Engineer: The target is a cupin domain-containing protein from Actinomycetes, possibly just one domain of it.

Target sequence: MTEPEEPPMSRTVLMDVPLAVPAGTERVQARRISMRPGVASGAHVHNCPVVGSIVAGSVVYQVAGEPARMLGPGDVFVEPAGVPVARFDAQDDGAVFLAYFLLRDGEEPAITGVDG

Starting minibinder, 94 residues: GKVLKIKLEGGEDGEVVYLFEGKPLKDGKSIEVFLYIPKELLKKYKSKEDLAKKALKEYLKKLKDAKFTDDVLSVEPTYKKENYVPLYIKVKKK

Predicted starting complex, target first:
Amino acid sequence: MTEPEEPPMSRTVLMDVPLAVPAGTERVQARRISMRPGVASGAHVHNCPVVGSIVAGSVVYQVAGEPARMLGPGDVFVEPAGVPVARFDAQDDGAVFLAYFLLRDGEEPAITGVDG
Amino acid sequence: GKVLKIKLEGGEDGEVVYLFEGKPLKDGKSIEVFLYIPKELLKKYKSKEDLAKKALKEYLKKLKDAKFTDDVLSVEPTYKKENYVPLYIKVKKK
Repeated sequence: MTEPEEPPMSRTVLMDVPLAVPAGTERVQARRISMRPGVASGAHVHNCPVVGSIVAGSVVYQVAGEPARMLGPGDVFVEPAGVPVARFDAQDDGAVFLAYFLLRDGEEPAITGVDG
Repeated sequence: GKVLKIKLEGGEDGEVVYLFEGKPLKDGKSIEVFLYIPKELLKKYKSKEDLAKKALKEYLKKLKDAKFTDDVLSVEPTYKKENYVPLYIKVKKK
């Protein structure tokens, strides 16, 4: 039994989530971020909403209080400002990802460690 | 800013509210604060506003150098998670 032919163009929803952004959000800054094998982010919070996609390697990704997920190439993630990320840990093959920060005028992306 | 884990009345063991102090807003009168609240805990409170005020009071007891008061000016949910509710809050500046 042959597989169906792929269409000339296909569209697959990877994520569809409501996202409220802080008032005045008017910029997007995209960064390519690479993590060496085994690098762990530590628990942290972003000052702005972040949308991202894994380009290479793999990451264990866990929002505090939610199940951990293994993310690999083509997987996406999104989080509002102020949501604690418990883990963003590159695995043995490292990780490269694109992160799109949704910013207000004059903002730069920043993280704050979660202590205690 | 700072992030603090806050244990509120009614929470099960290990249930904490995360409070992240954001930046002063351009109106000169308010500061943004982010809360990340267990859904089951939120159900035990009169409203998200009520829970937010109680979390702010606990934060202020622990951090005397906070730049804001417990006067909540607005509360908006920002995103849905399976077990938690993220809230964006404007509070009155000290």

What is the site like?

Analyst: It is largely loops. The target's P80 to P84 stretch, V45 and V63 offer nonpolar surface and backbone groups, while E66 and R104 add charge. All structures and outcomes here are computed, with no experiment behind them.

Engineer: What does K2H do, in a loop at the binder's N-terminus?

Analyst: It is inferior by the score. Lysine only grazes target T112, yet the histidine variant has no reliable pose. That faint contact doesn't explain the loss.

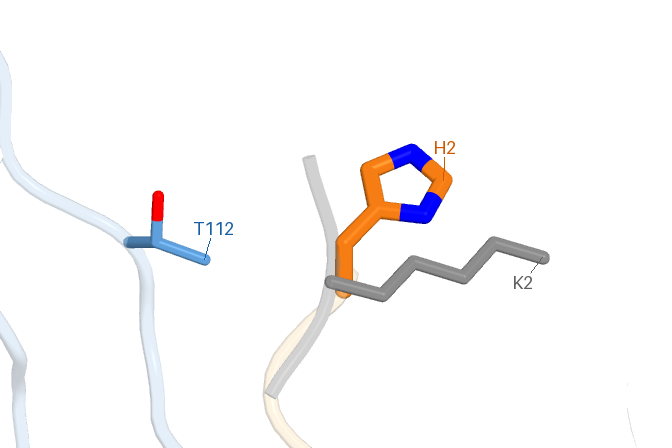
K2H near target T112, with the old side chain gray, the new one orange and target residues blue. Dashes in these pictures mark polar contacts in a single prediction; the text follows the consensus of the predictions, so the two can differ.

Engineer: And P86V, in strand 5?

Analyst: The score is about level, so proline stays. It rests on target V83, whereas valine only brushes A81, G82 and V83. The pose shifts, and new contacts may compensate: binder F20 meets target H46, while binder K81 and Y84 form a salt bridge and a hydrogen bond with target E66.

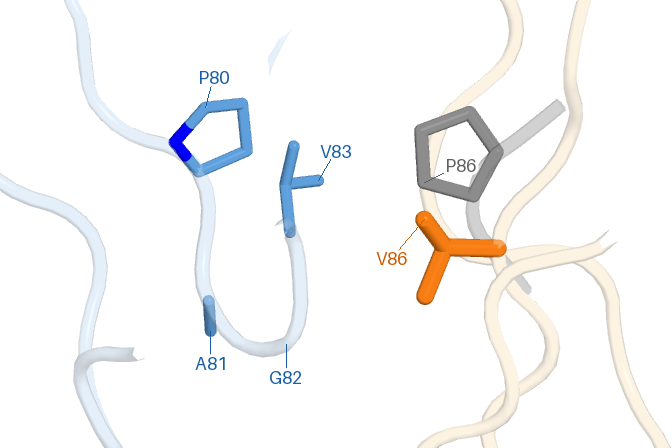
P86V with target P80, A81, G82 and V83.

Engineer: What about Y18W with F20Y, in strand 2?

Analyst: By the score, the pair is inferior. Binder Y18 lies against target P84 and V114, and binder F20 against target V45 and G82. The variant cannot be placed with confidence. Larger rings may crowd this surface, but neither mutation is tested alone.

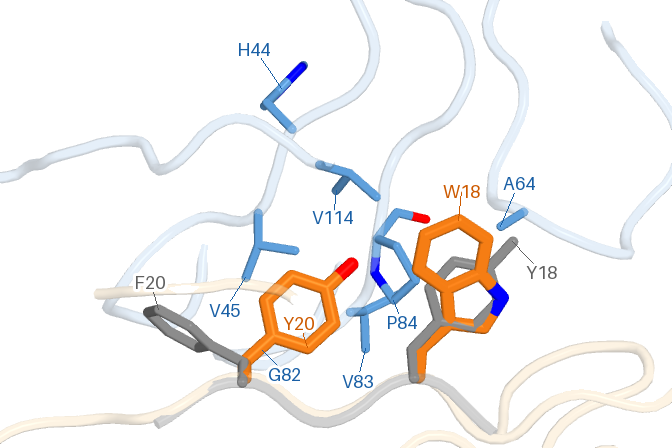
Y18W and F20Y overlaid on the earlier pose, with target V45, G82, P84 and V114.

Engineer: How does the loop mutation L25F fare with F34Q, in strand 3?

Analyst: It is far inferior by the score, with no dependable pose. Binder L25 hardly reaches target R104, but binder F34 covers target A81 and G82. Flexible, polar glutamine may replace that ring poorly, though L25F could contribute.

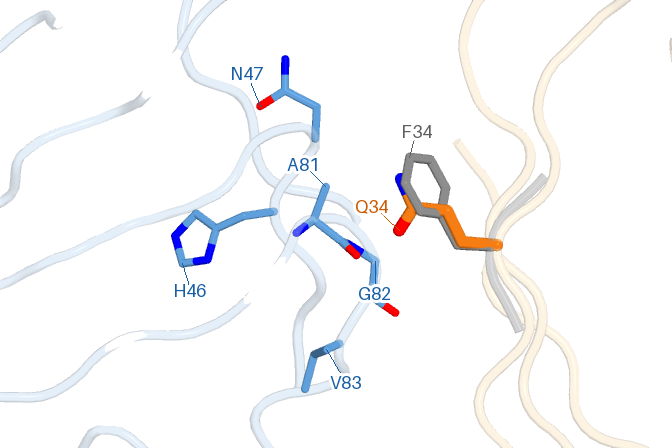
F34Q overlaid on the earlier pose, with target A81 and G82.

Engineer: And Y18F together with Y79I, in strand 4?

Analyst: This variant also scores as far inferior, and its placement is uncertain. Binder position 18 loses a hydroxyl, and 79 loses the ring that sits on target V17, V78 and P80. Isoleucine may not span that patch, but the two effects cannot be separated.

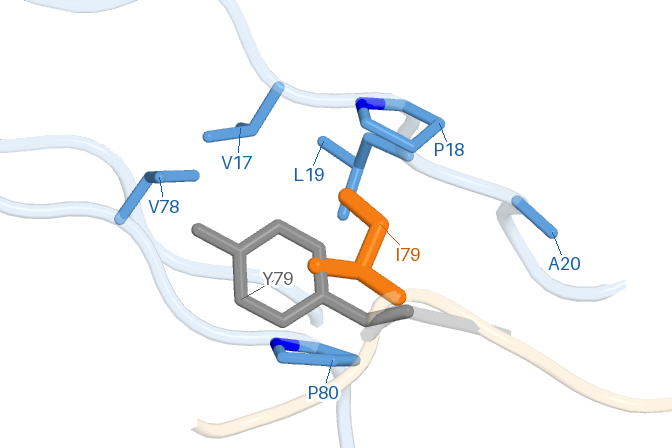
Y79I overlaid on the earlier pose, with target V17, V78 and P80.

Engineer: What happens with K81H, in the loop after strand 4?

Analyst: The result is far inferior by the score. Lysine lies along target V63 and E66, while histidine yields no trustworthy pose. Perhaps a rigid, polar ring cannot mimic lysine's flexible hydrocarbon stem.

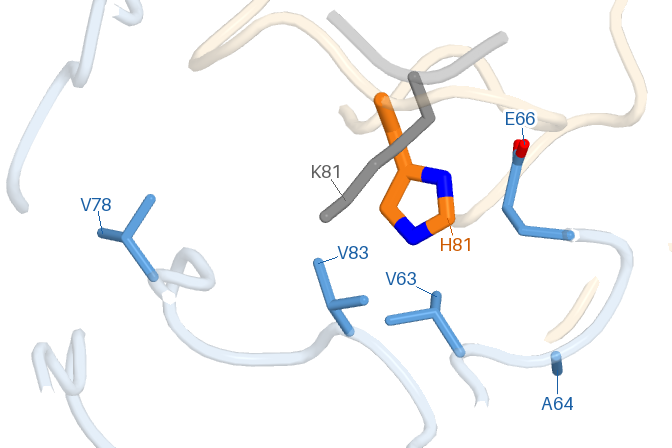
K81H overlaid on the earlier pose, with target V63 and E66.

Engineer: What about F34Y?

Analyst: It is superior by the score and replaces the starting design as the current lead. Both rings cover target A81 and G82, small residues that leave backbone accessible to a flat side chain. The contacts don't reveal why the hydroxyl helps.

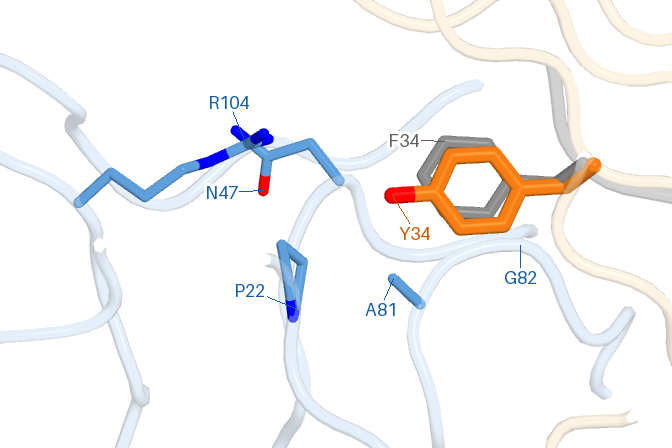
F34Y with target P22, N47, A81, G82 and R104.

Engineer: And Y36F, in strand 3, with P86N?

Analyst: Together they are superior by the score, and both are kept. Binder position 36 gives up a hydrogen bond to the target's A64 backbone, but still touches A64, V83 and P84 and adds V63. Binder N86 stays against target V83 and hydrogen-bonds to the A81 backbone, which suits an amide side chain. Elsewhere, binder Y79 trades target P18 for V83, and binder K81 leaves target V63. Either mutation could account for the gain.

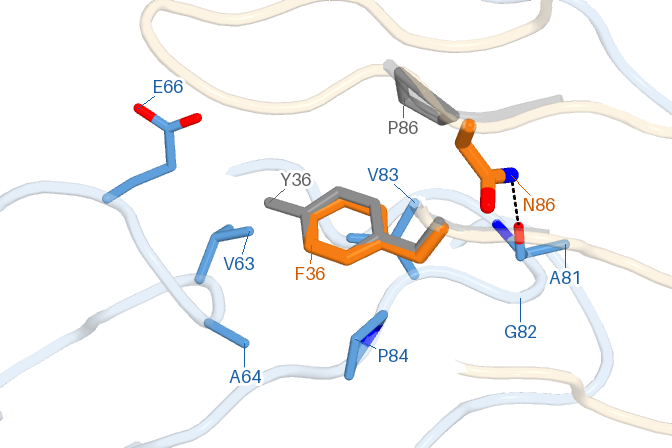
Y36F and P86N with target V63, A64, A81, V83 and P84.

Engineer: How does the loop mutation K26Y compare?

Analyst: It roughly ties with the current lead and is not adopted. Lysine skims target D105, and tyrosine finds no lasting partner, so the ring seems to add little.

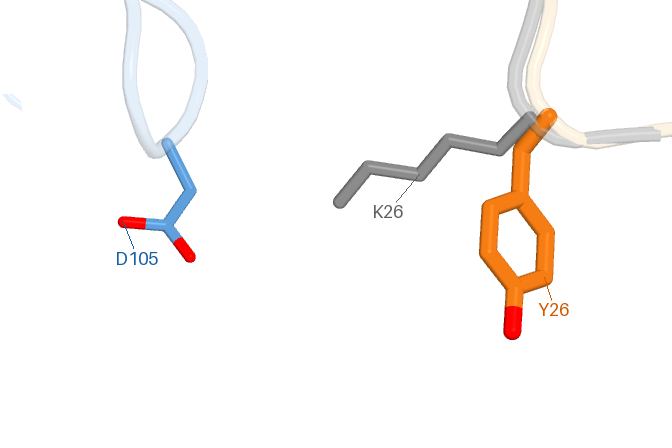
K26Y with target D105.

Engineer: And its neighbor, L25Y?

Analyst: That one is inferior by the score. Leucine's light touch on target R104 gives way to no stable contact, although binder E82 picks up target P67. These changes leave the drop unexplained.

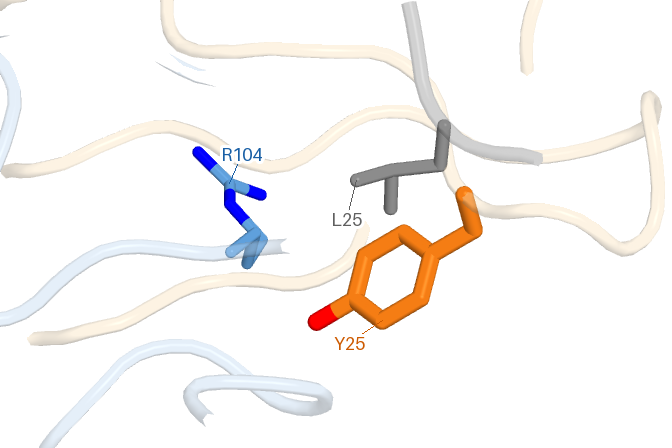
L25Y with target R104.

Engineer: What does Y18A do?

Analyst: The score marks it as inferior. In the current lead, the tyrosine spans target A64, P84 and V114, while alanine just reaches P84. Lost packing is the likely cost.

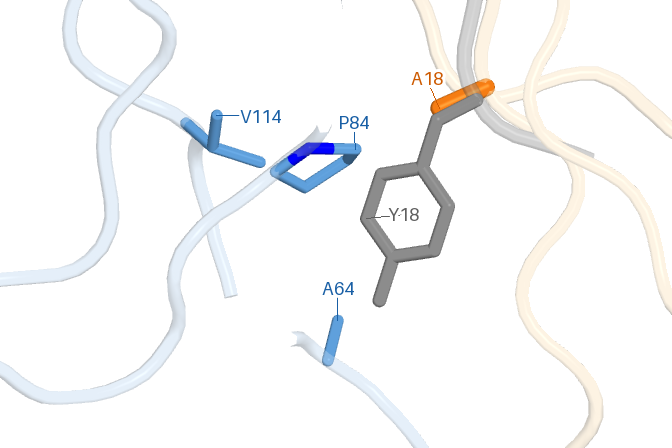
Y18A with target A64, P84 and V114.

Engineer: What about K5R, in strand 1, with the reversal F36Y?

Analyst: The score is essentially unchanged, and neither is kept. Arginine settles against target V114, which lysine only grazes. Tyrosine regains the bond to the target's A64 backbone and loses V63. This hints that N86 matters more than F36 in the binder's earlier gain, though K5R could mask a cost.

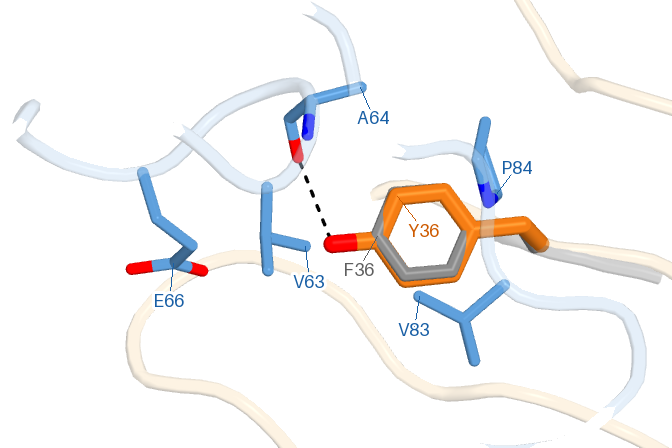
F36Y with target V63, A64, V83 and P84.

Engineer: And Y79E?

Analyst: It is far inferior by the score. The current lead's tyrosine rests on target V63, P80 and V83, and no convincing pose emerges with glutamate. A charge in place of a broad ring probably suits this nonpolar patch badly.

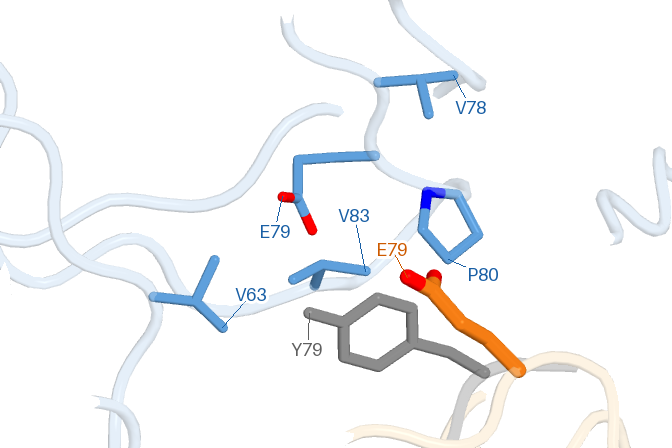
Y79E overlaid on the earlier pose, with target V63, P80 and V83.

Engineer: What comes of the reversal Y34F?

Analyst: Phenylalanine is inferior by the score, although both rings contact target A81 and G82. The preference for the hydroxyl thus holds in a second background, still without a clear cause.

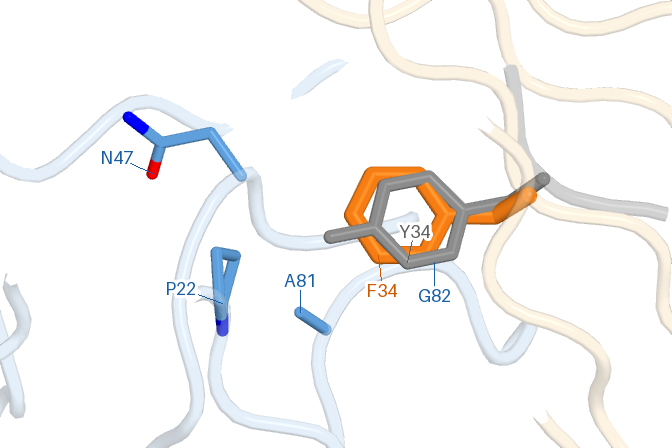
Y34F with target P22, N47, A81 and G82.

Engineer: How about Y34S with the loop mutation E82R?

Analyst: By the score, they are far inferior. Binder E82 hydrogen-bonds through its backbone to target E66, despite their like charges. Arginine could in principle ease that repulsion, but serine removes the ring over target A81 and G82, and the variant has no reliable pose. Ring loss is a plausible cause, though E82R is untested alone.

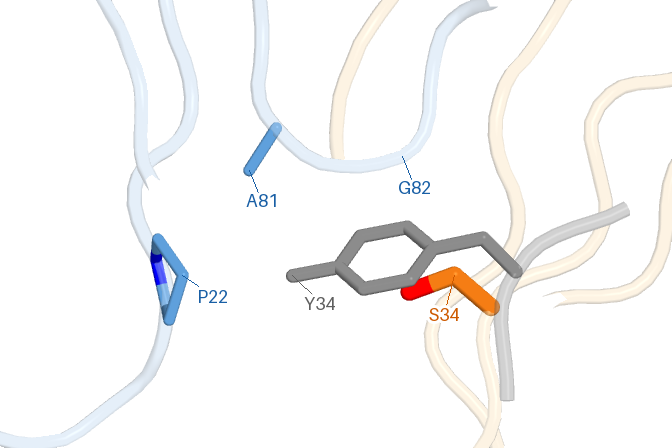
Y34S overlaid on the earlier pose, with target P22, A81 and G82.

Engineer: And K81L?

Analyst: It is far superior by the score and becomes the current lead. Lysine at this stage touches only target E66, whereas leucine also meets V63. Elsewhere, binder Y34 gains target P22, and binder E76 and T78 gain target V21, while some contacts lapse, including binder Y79 with target V83. Given the histidine result, this position seems to favor aliphatic packing.

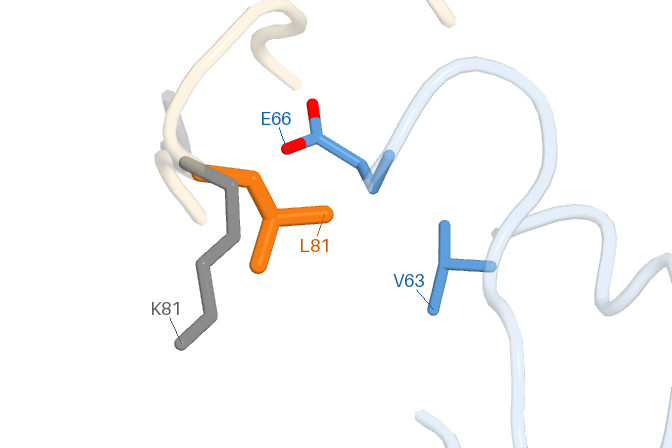
K81L with target V63 and E66.

Engineer: Which design is best overall?

Analyst: The one carrying F34Y, Y36F, K81L and P86N. It is far superior to the start by the score, with a confidently predicted interface.

Final sequence: GKVLKIKLEGGEDGEVVYLFEGKPLKDGKSIEVYLFIPKELLKKYKSKEDLAKKALKEYLKKLKDAKFTDDVLSVEPTYKLENYVNLYIKVKKK

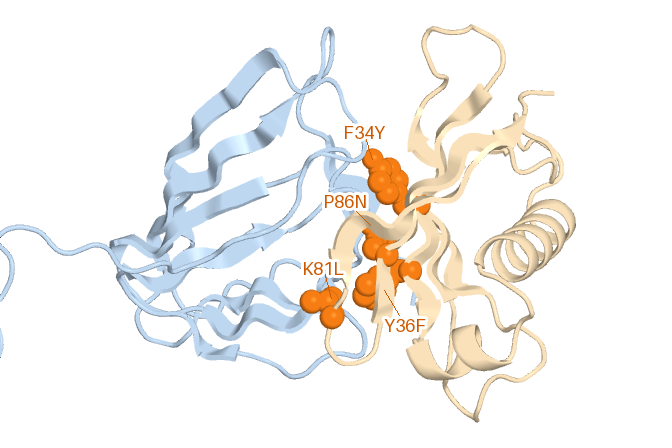
The final complex, with the target pale blue, the binder pale orange and side chains that differ from the start as orange spheres.

Engineer: So what does this target want from a binder?

Analyst: The predictions favor aromatic rings around the target's P80 to P84 loop: tyrosine at binder positions 18, 34 and 79, phenylalanine at 20, and apparently either at 36. They also favor leucine at binder position 81, against target V63 and E66. Asparagine at binder position 86 supplies a hydrogen bond to the target backbone, though its benefit is seen only alongside Y36F. In the final model, binder residues 82 to 84 hydrogen-bond with target G65 and E66, and binder K23, K26 and E32 form salt bridges with target E107, D105 and R104.

The predictions argue against alanine at binder position 18, glutamate at 79, histidine at 2 or 81, and tyrosine at 25. On the weaker evidence of paired mutations, they also disfavor enlarging the rings at 18 and 20 together, or removing the ring at 34.